Researcher: The target is a DUF4406 domain-containing protein from Bacteroidales.

Target sequence: MKVYISGPITGMPYEEVEKAFNDAEIRLQEQSHEVVNPLNNGLPRESTWNEHMRADLKLLLDCDAIYLLKGYQNSKGAMIEYDLARILHFDIIEQLK

Starting minibinder: MSEAERRRAAAIREARVGFSADLELMDELFREHGYGEDEAQRIQIAFLRDVTDALRRADGDIERFRREHRALRERALRLIRSQ

Modeller: All structures and binding changes here are computed predictions, not experimental observations.

Researcher: Does F19→T/D27→P in the binder push its affinity up or down?

Modeller: Down, by prediction. Both swaps are in helix 1, where proline probably disrupts backbone hydrogen bonding. Neither design has a reliable bound structure, so contacts cannot explain the result or apportion blame. The starting sequence remains the template, the design each new mutant is built on and compared with.

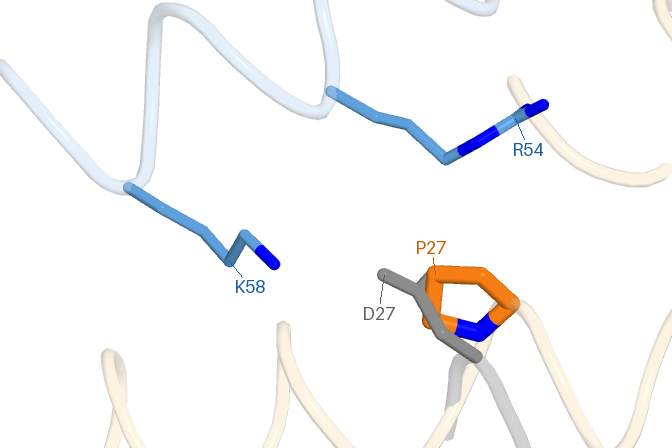
The binder's D27→P near target R54 and K58, with the old side chain gray, the new one orange and target residues blue. These views use one predicted model apiece and draw its polar contacts as dashes; only those that persist from model to model count as bonds in the text.

Researcher: In which direction does E37→K push binding?

Modeller: Downward, in the model. The swap turns a negative charge positive in binder helix 2, but neither version docks convincingly, so I cannot point to a contact. The template stays.

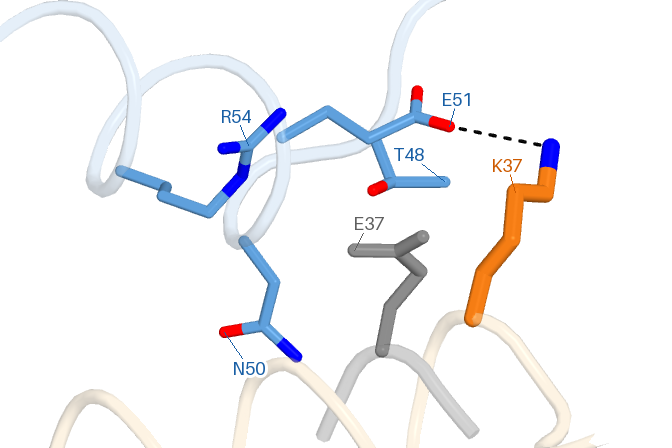
The binder's E37→K with target T48, N50, E51 and R54.

Researcher: Is D38→E/Q41→L likely to hurt the interaction or help it?

Modeller: It is predicted to help, and the binder now takes a defined position on the target. In helix 2, its L41 packs against target W49, M53 and R54, while its E38 only grazes target N50. Leucine plausibly suits this largely nonpolar patch better than glutamine, though neither swap appears alone. This mutant becomes the template.

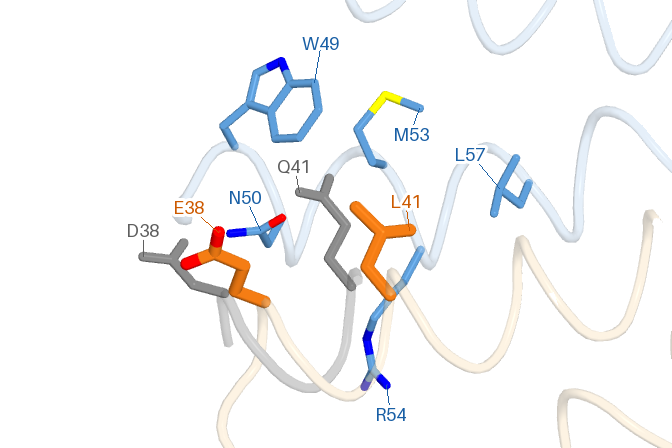
The binder's D38→E/Q41→L with target W49, N50, M53, R54 and L57.

Researcher: Does E37→Y favour binding or disfavour it?

Modeller: The prediction is that it disfavours it. In the template, binder E37 lies against target N50 and E51 and forms a salt bridge with target R54. Tyrosine would relieve the like-charge pairing with E51, but it adds bulk and cannot make that bridge, which may be why the binder's placement becomes uncertain. E37 stays.

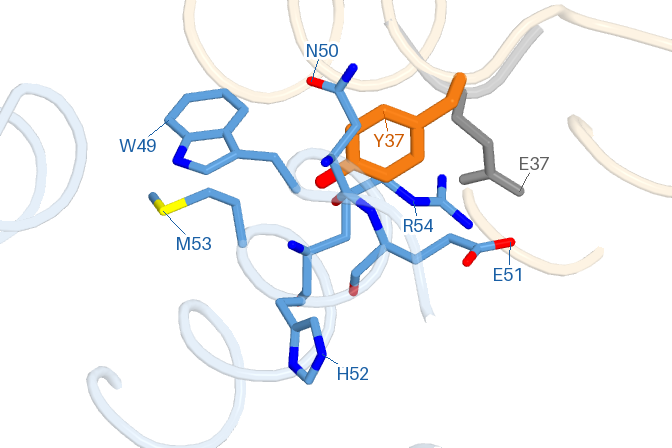
The E37→Y mutant laid onto the template's pose, with target W49, N50, E51, H52, M53 and R54.

Researcher: Rank E37→K, made on this template, against the template itself: which binds more strongly?

Modeller: The template, by a wide predicted margin. Lysine might seem a good partner for target E51, but it replaces the bridge to target R54 with a potential repulsion, and no dependable bound arrangement remains. Taken with the tyrosine result, this suggests the position prefers an acid. The swap is dropped.

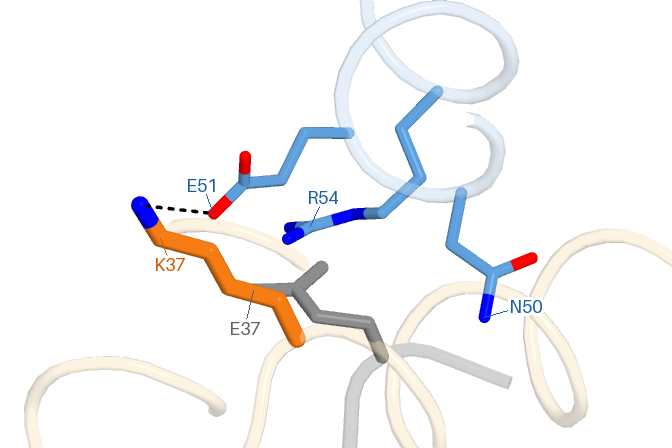
The binder's E37→K with target N50, E51 and R54.

Researcher: Tell me whether R16→K/S20→K leaves binding better or worse than the template's.

Modeller: Far better, as modelled. In binder helix 1, S20 hardly reaches target K58 and L61, whereas K20 lies along both and forms a salt bridge with target D62. Binder K16 retains arginine's hydrogen bond to the target's C63 backbone and its packing with L88 and F90, but gives up the contacts with L61.

Elsewhere, binder R8 gains a hydrogen bond to target H89, binder R13 loses its bridge to target D64, and binder L48 shifts from target L61 to L57. The reach and charge of K20 offer a tempting explanation, but the credit belongs to the pair. Both enter the template.

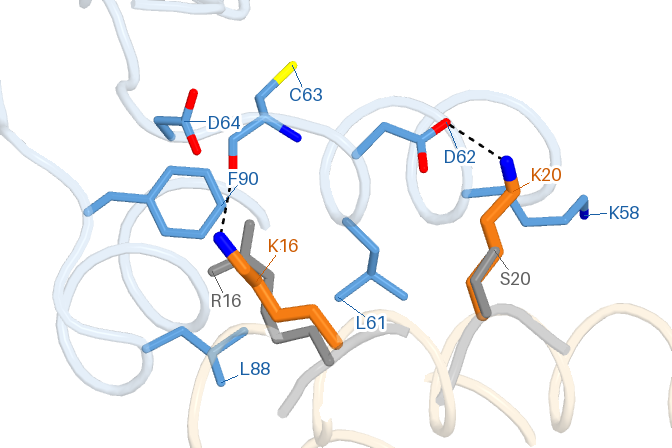
The binder's R16→K/S20→K with target K58, L61, D62, C63, D64, L88 and F90.

Researcher: What is your view of I12→M: affinity up or down?

Modeller: Predicted affinity goes down. Binder I12, in helix 1, rests against target H89, and methionine reaches target L88 too. Binder E24 also picks up target K58, but binder R8 loses its hydrogen bond to H89. That loss, or methionine's greater flexibility, may outweigh the added packing. The template keeps I12.

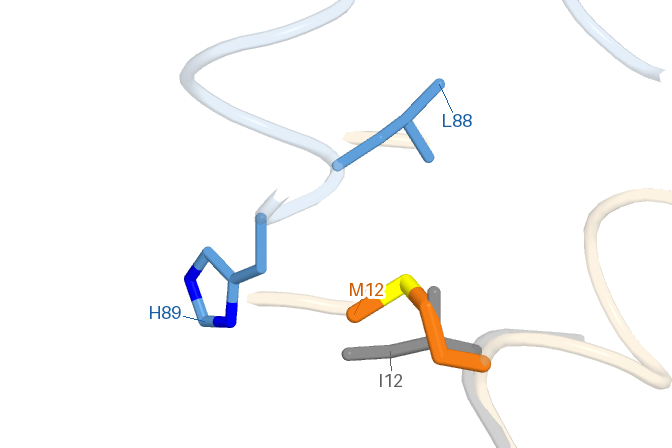
The binder's I12→M with target L88 and H89.

Researcher: Which way does E37→D move binding?

Modeller: Upward, according to the prediction. The shorter acid gives up the salt bridge with target R54 and remains against the like-charged target E51. In exchange, it hydrogen-bonds to target T48 and packs with T48 and N50, while binder Q44 comes to rest on R54. Aspartate seems to fit the start of this target helix more snugly while preserving the negative charge. D37 is carried forward.

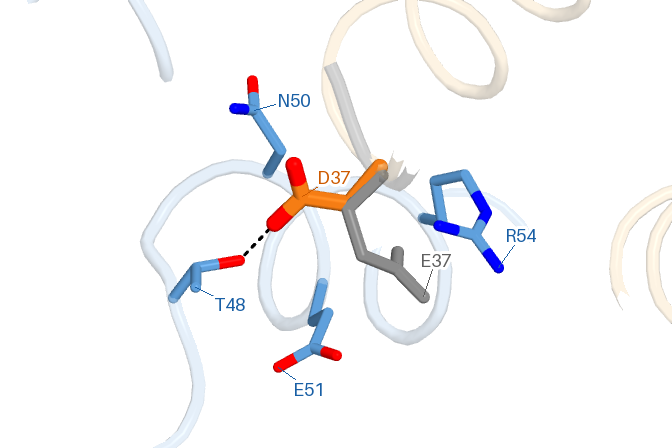
The binder's E37→D with target T48, N50, E51 and R54.

Researcher: Should I expect I45→L to hurt the interaction or help it?

Modeller: It is expected to help. Either side chain, on binder helix 2, contacts target I80. Meanwhile binder I12 gains target L88, and binder L48 loses target L84. Leucine's different branching may let the helices settle better, but the contacts give no clear reason. L45 joins the template.

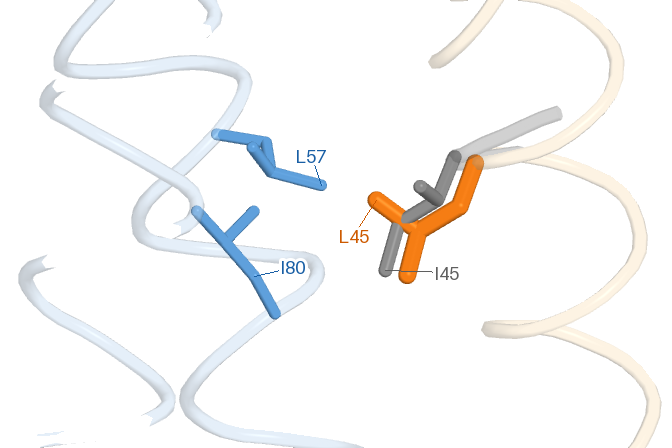
The binder's I45→L with target L57 and I80.

Researcher: Is binding favoured or disfavoured by K20→R/L41→N?

Modeller: Strongly disfavoured, in the model. Binder R20 hydrogen-bonds to the backbone of target K58 but lacks lysine's bridge to target D62. Binder N41 hydrogen-bonds to target N50 but leaves target W49 and M53. Binder D37 also trades its packing on target T48 for a salt bridge and a hydrogen bond with target R54. The new polar contacts apparently cannot repay the losses, though either swap could dominate. Neither is kept.

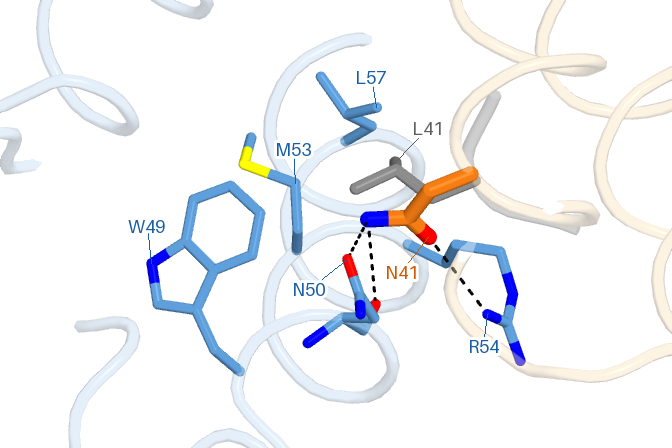
The binder's L41→N with target W49, N50, M53, R54 and L57.

Researcher: Between T52→W and the template, which binds more strongly?

Modeller: The template is predicted to be much stronger. Its T52, in helix 2, nestles against target I87 and L88. Tryptophan holds only I87, while binder I12 loses target L88 and binder L48 loses target L57. I infer that the ring is too large here and disturbs neighbouring packing. T52 stays.

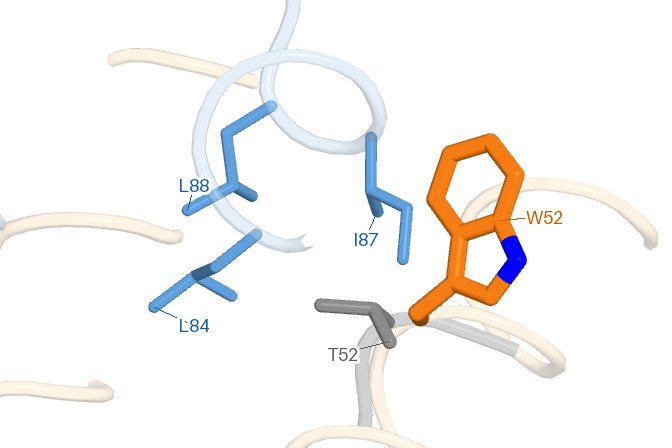
The binder's T52→W with target L84, I87 and L88.

Researcher: Does the binder hold the target better or worse with I12→K?

Modeller: Worse, by computation. Lysine touches target L88 and H89 just as isoleucine does, and binder K16 even gains a salt bridge with target D64, so the contacts alone do not explain it. Since methionine also falls short, this spot may prefer a compact, branched hydrophobe to a long, flexible chain. The template is unchanged.

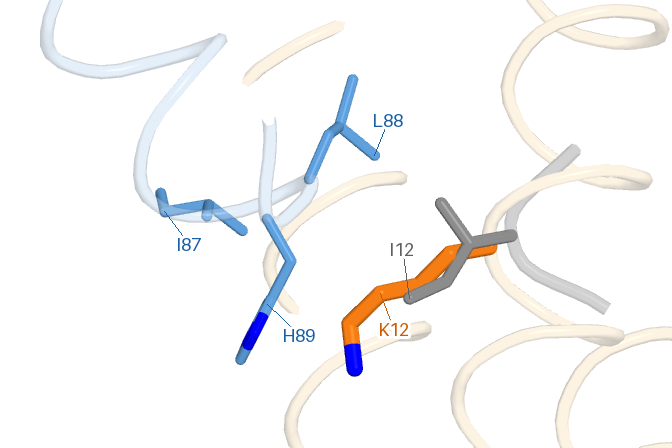
The binder's I12→K with target I87, L88 and H89.

Researcher: Would you say F19→M raises affinity or lowers it?

Modeller: Neither, it seems; the predictions are about level. Binder F19, in helix 1, leans on target L61. Methionine maintains that contact and adds target L88, suggesting that a nonpolar side chain can serve here without an aromatic ring. With no clear gain, the template retains F19.

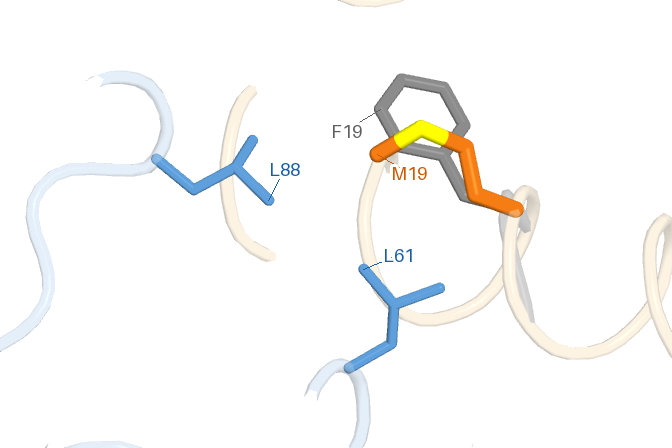
The binder's F19→M with target L61 and L88.

Researcher: In which direction does L23→N/Q44→W take binding?

Modeller: Sharply downward, as predicted. In binder helix 1, L23 covers target K58 and L61, but asparagine keeps only K58. In helix 2, W44 abandons glutamine's contact with target R54 and merely brushes target L57. Binder F19 gains target L88, yet binder D37 and L48 lose their packing with target T48 and L57, respectively. Lost nonpolar cover and misplaced bulk could both contribute. Both swaps are dropped.

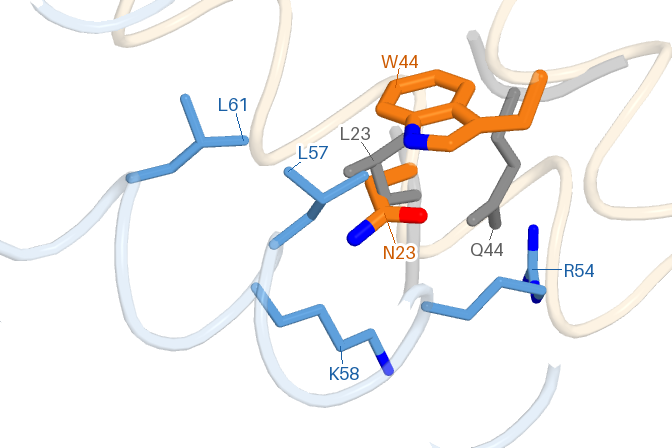
The binder's L23→N/Q44→W with target R54, L57, K58 and L61.

Researcher: Is R8→Y/L48→W likely to harm the interaction or improve it?

Modeller: The model expects considerable harm. In helix 1, binder R8 by now only skims target H89, whereas tyrosine packs against it. In helix 2, binder W48 exchanges leucine's contact with target L57 for target L61, L84 and L88. The added contacts do not account for the drop. Tryptophan might crowd the interface, but its effect cannot be separated from tyrosine's. The template stands.

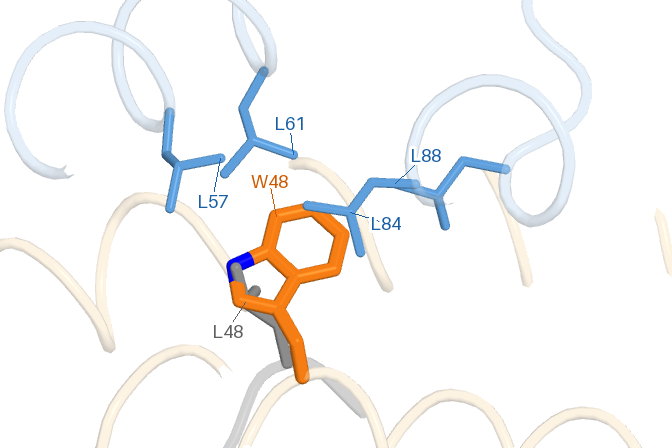
The binder's L48→W with target L57, L61, L84 and L88.

Researcher: Does L79→R work for binding or against it?

Modeller: Neither; predicted binding is about the same. The position lies in binder helix 3, and neither residue makes lasting contact with the target, which probably explains the indifference. L79 remains.

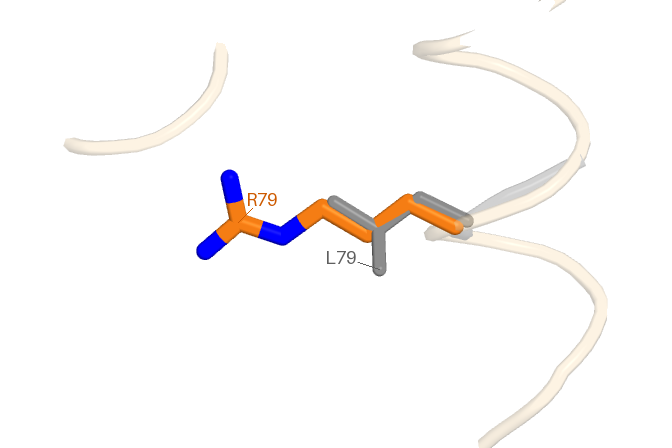
The binder's L79→R, with no target residue close enough to draw.

Researcher: Rank K20→H/A40→Y against the template: which is stronger?

Modeller: The template, by far, in the predictions. Binder H20 still touches target D62 but loses the salt bridge and the packing with target K58 and L61, as might be expected of a shorter, mostly neutral residue. In helix 2, binder Y40 contacts target R54, as alanine already does.

Binder F19 gains target L88 and binder D37 bridges to R54, but binder D37, Q44 and L48 lose their packing with target T48, R54 and L57, respectively. The missing lysine, the added bulk or both may be responsible. Neither swap is kept.

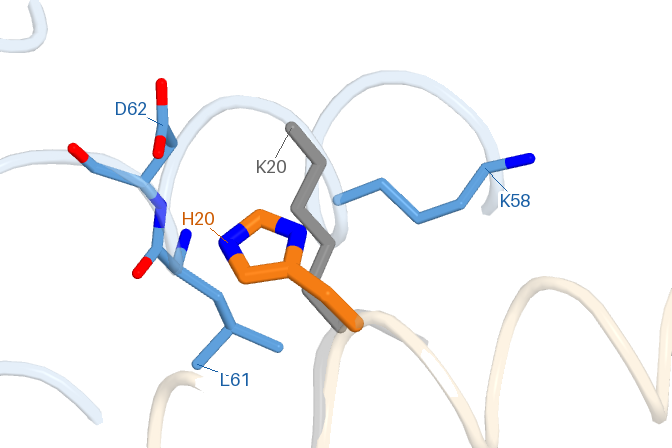
The binder's K20→H with target K58, L61 and D62.

Researcher: Which design comes out best overall?

Modeller: The template carrying R16→K/S20→K/E37→D/D38→E/Q41→L/I45→L. It is predicted to bind far better than the start, with a confidently modelled interface.

Its sequence: MSEAERRRAAAIREAKVGFKADLELMDELFREHGYGDEEALRIQLAFLRDVTDALRRADGDIERFRREHRALRERALRLIRSQ

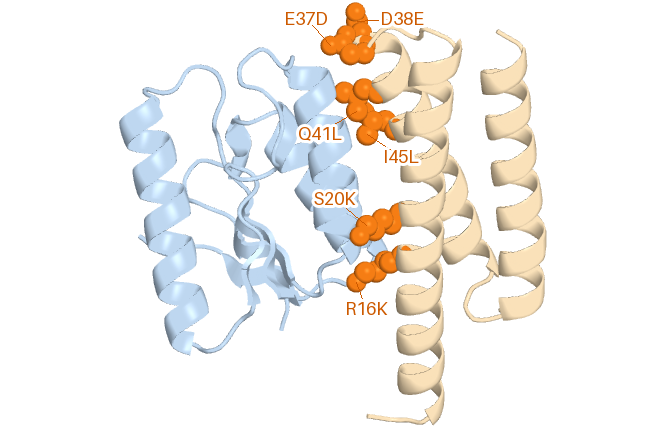
The whole final complex, with the target pale blue, the binder pale orange and side chains that differ from the start as orange spheres.

Researcher: What does this target want from a binder?

Modeller: The predictions favour two helices presenting moderately sized nonpolar side chains, flanked by polar anchors. On binder helix 2, that means L41 against target W49 and M53, L45 against target I80, L48 against target L57, and a small residue like T52 beside target I87 and L88. On helix 1, it means branched I12 against target L88 and H89, with L23 and either phenylalanine or methionine at 19 covering target L61.

For anchors, they favour binder K20 paired with target D62, binder K16 reaching the target's C63 backbone, and an acid at 37, preferably aspartate bonded to target T48. In the final model, binder D27 also forms salt bridges with target R54 and K58, while binder A40 and Q44 lie against R54.

They argue against lysine or tyrosine at binder position 37, long flexible chains at 12, and tryptophan at 52. Large aromatics at 8, 40, 44 and 48, asparagine at 23 or 41, arginine or histidine at 20, threonine at 19 and proline at 27 are also suspect, though each appears only in a paired swap. Extra contacts alone do not ensure better predicted binding, especially when existing packing is lost to make them.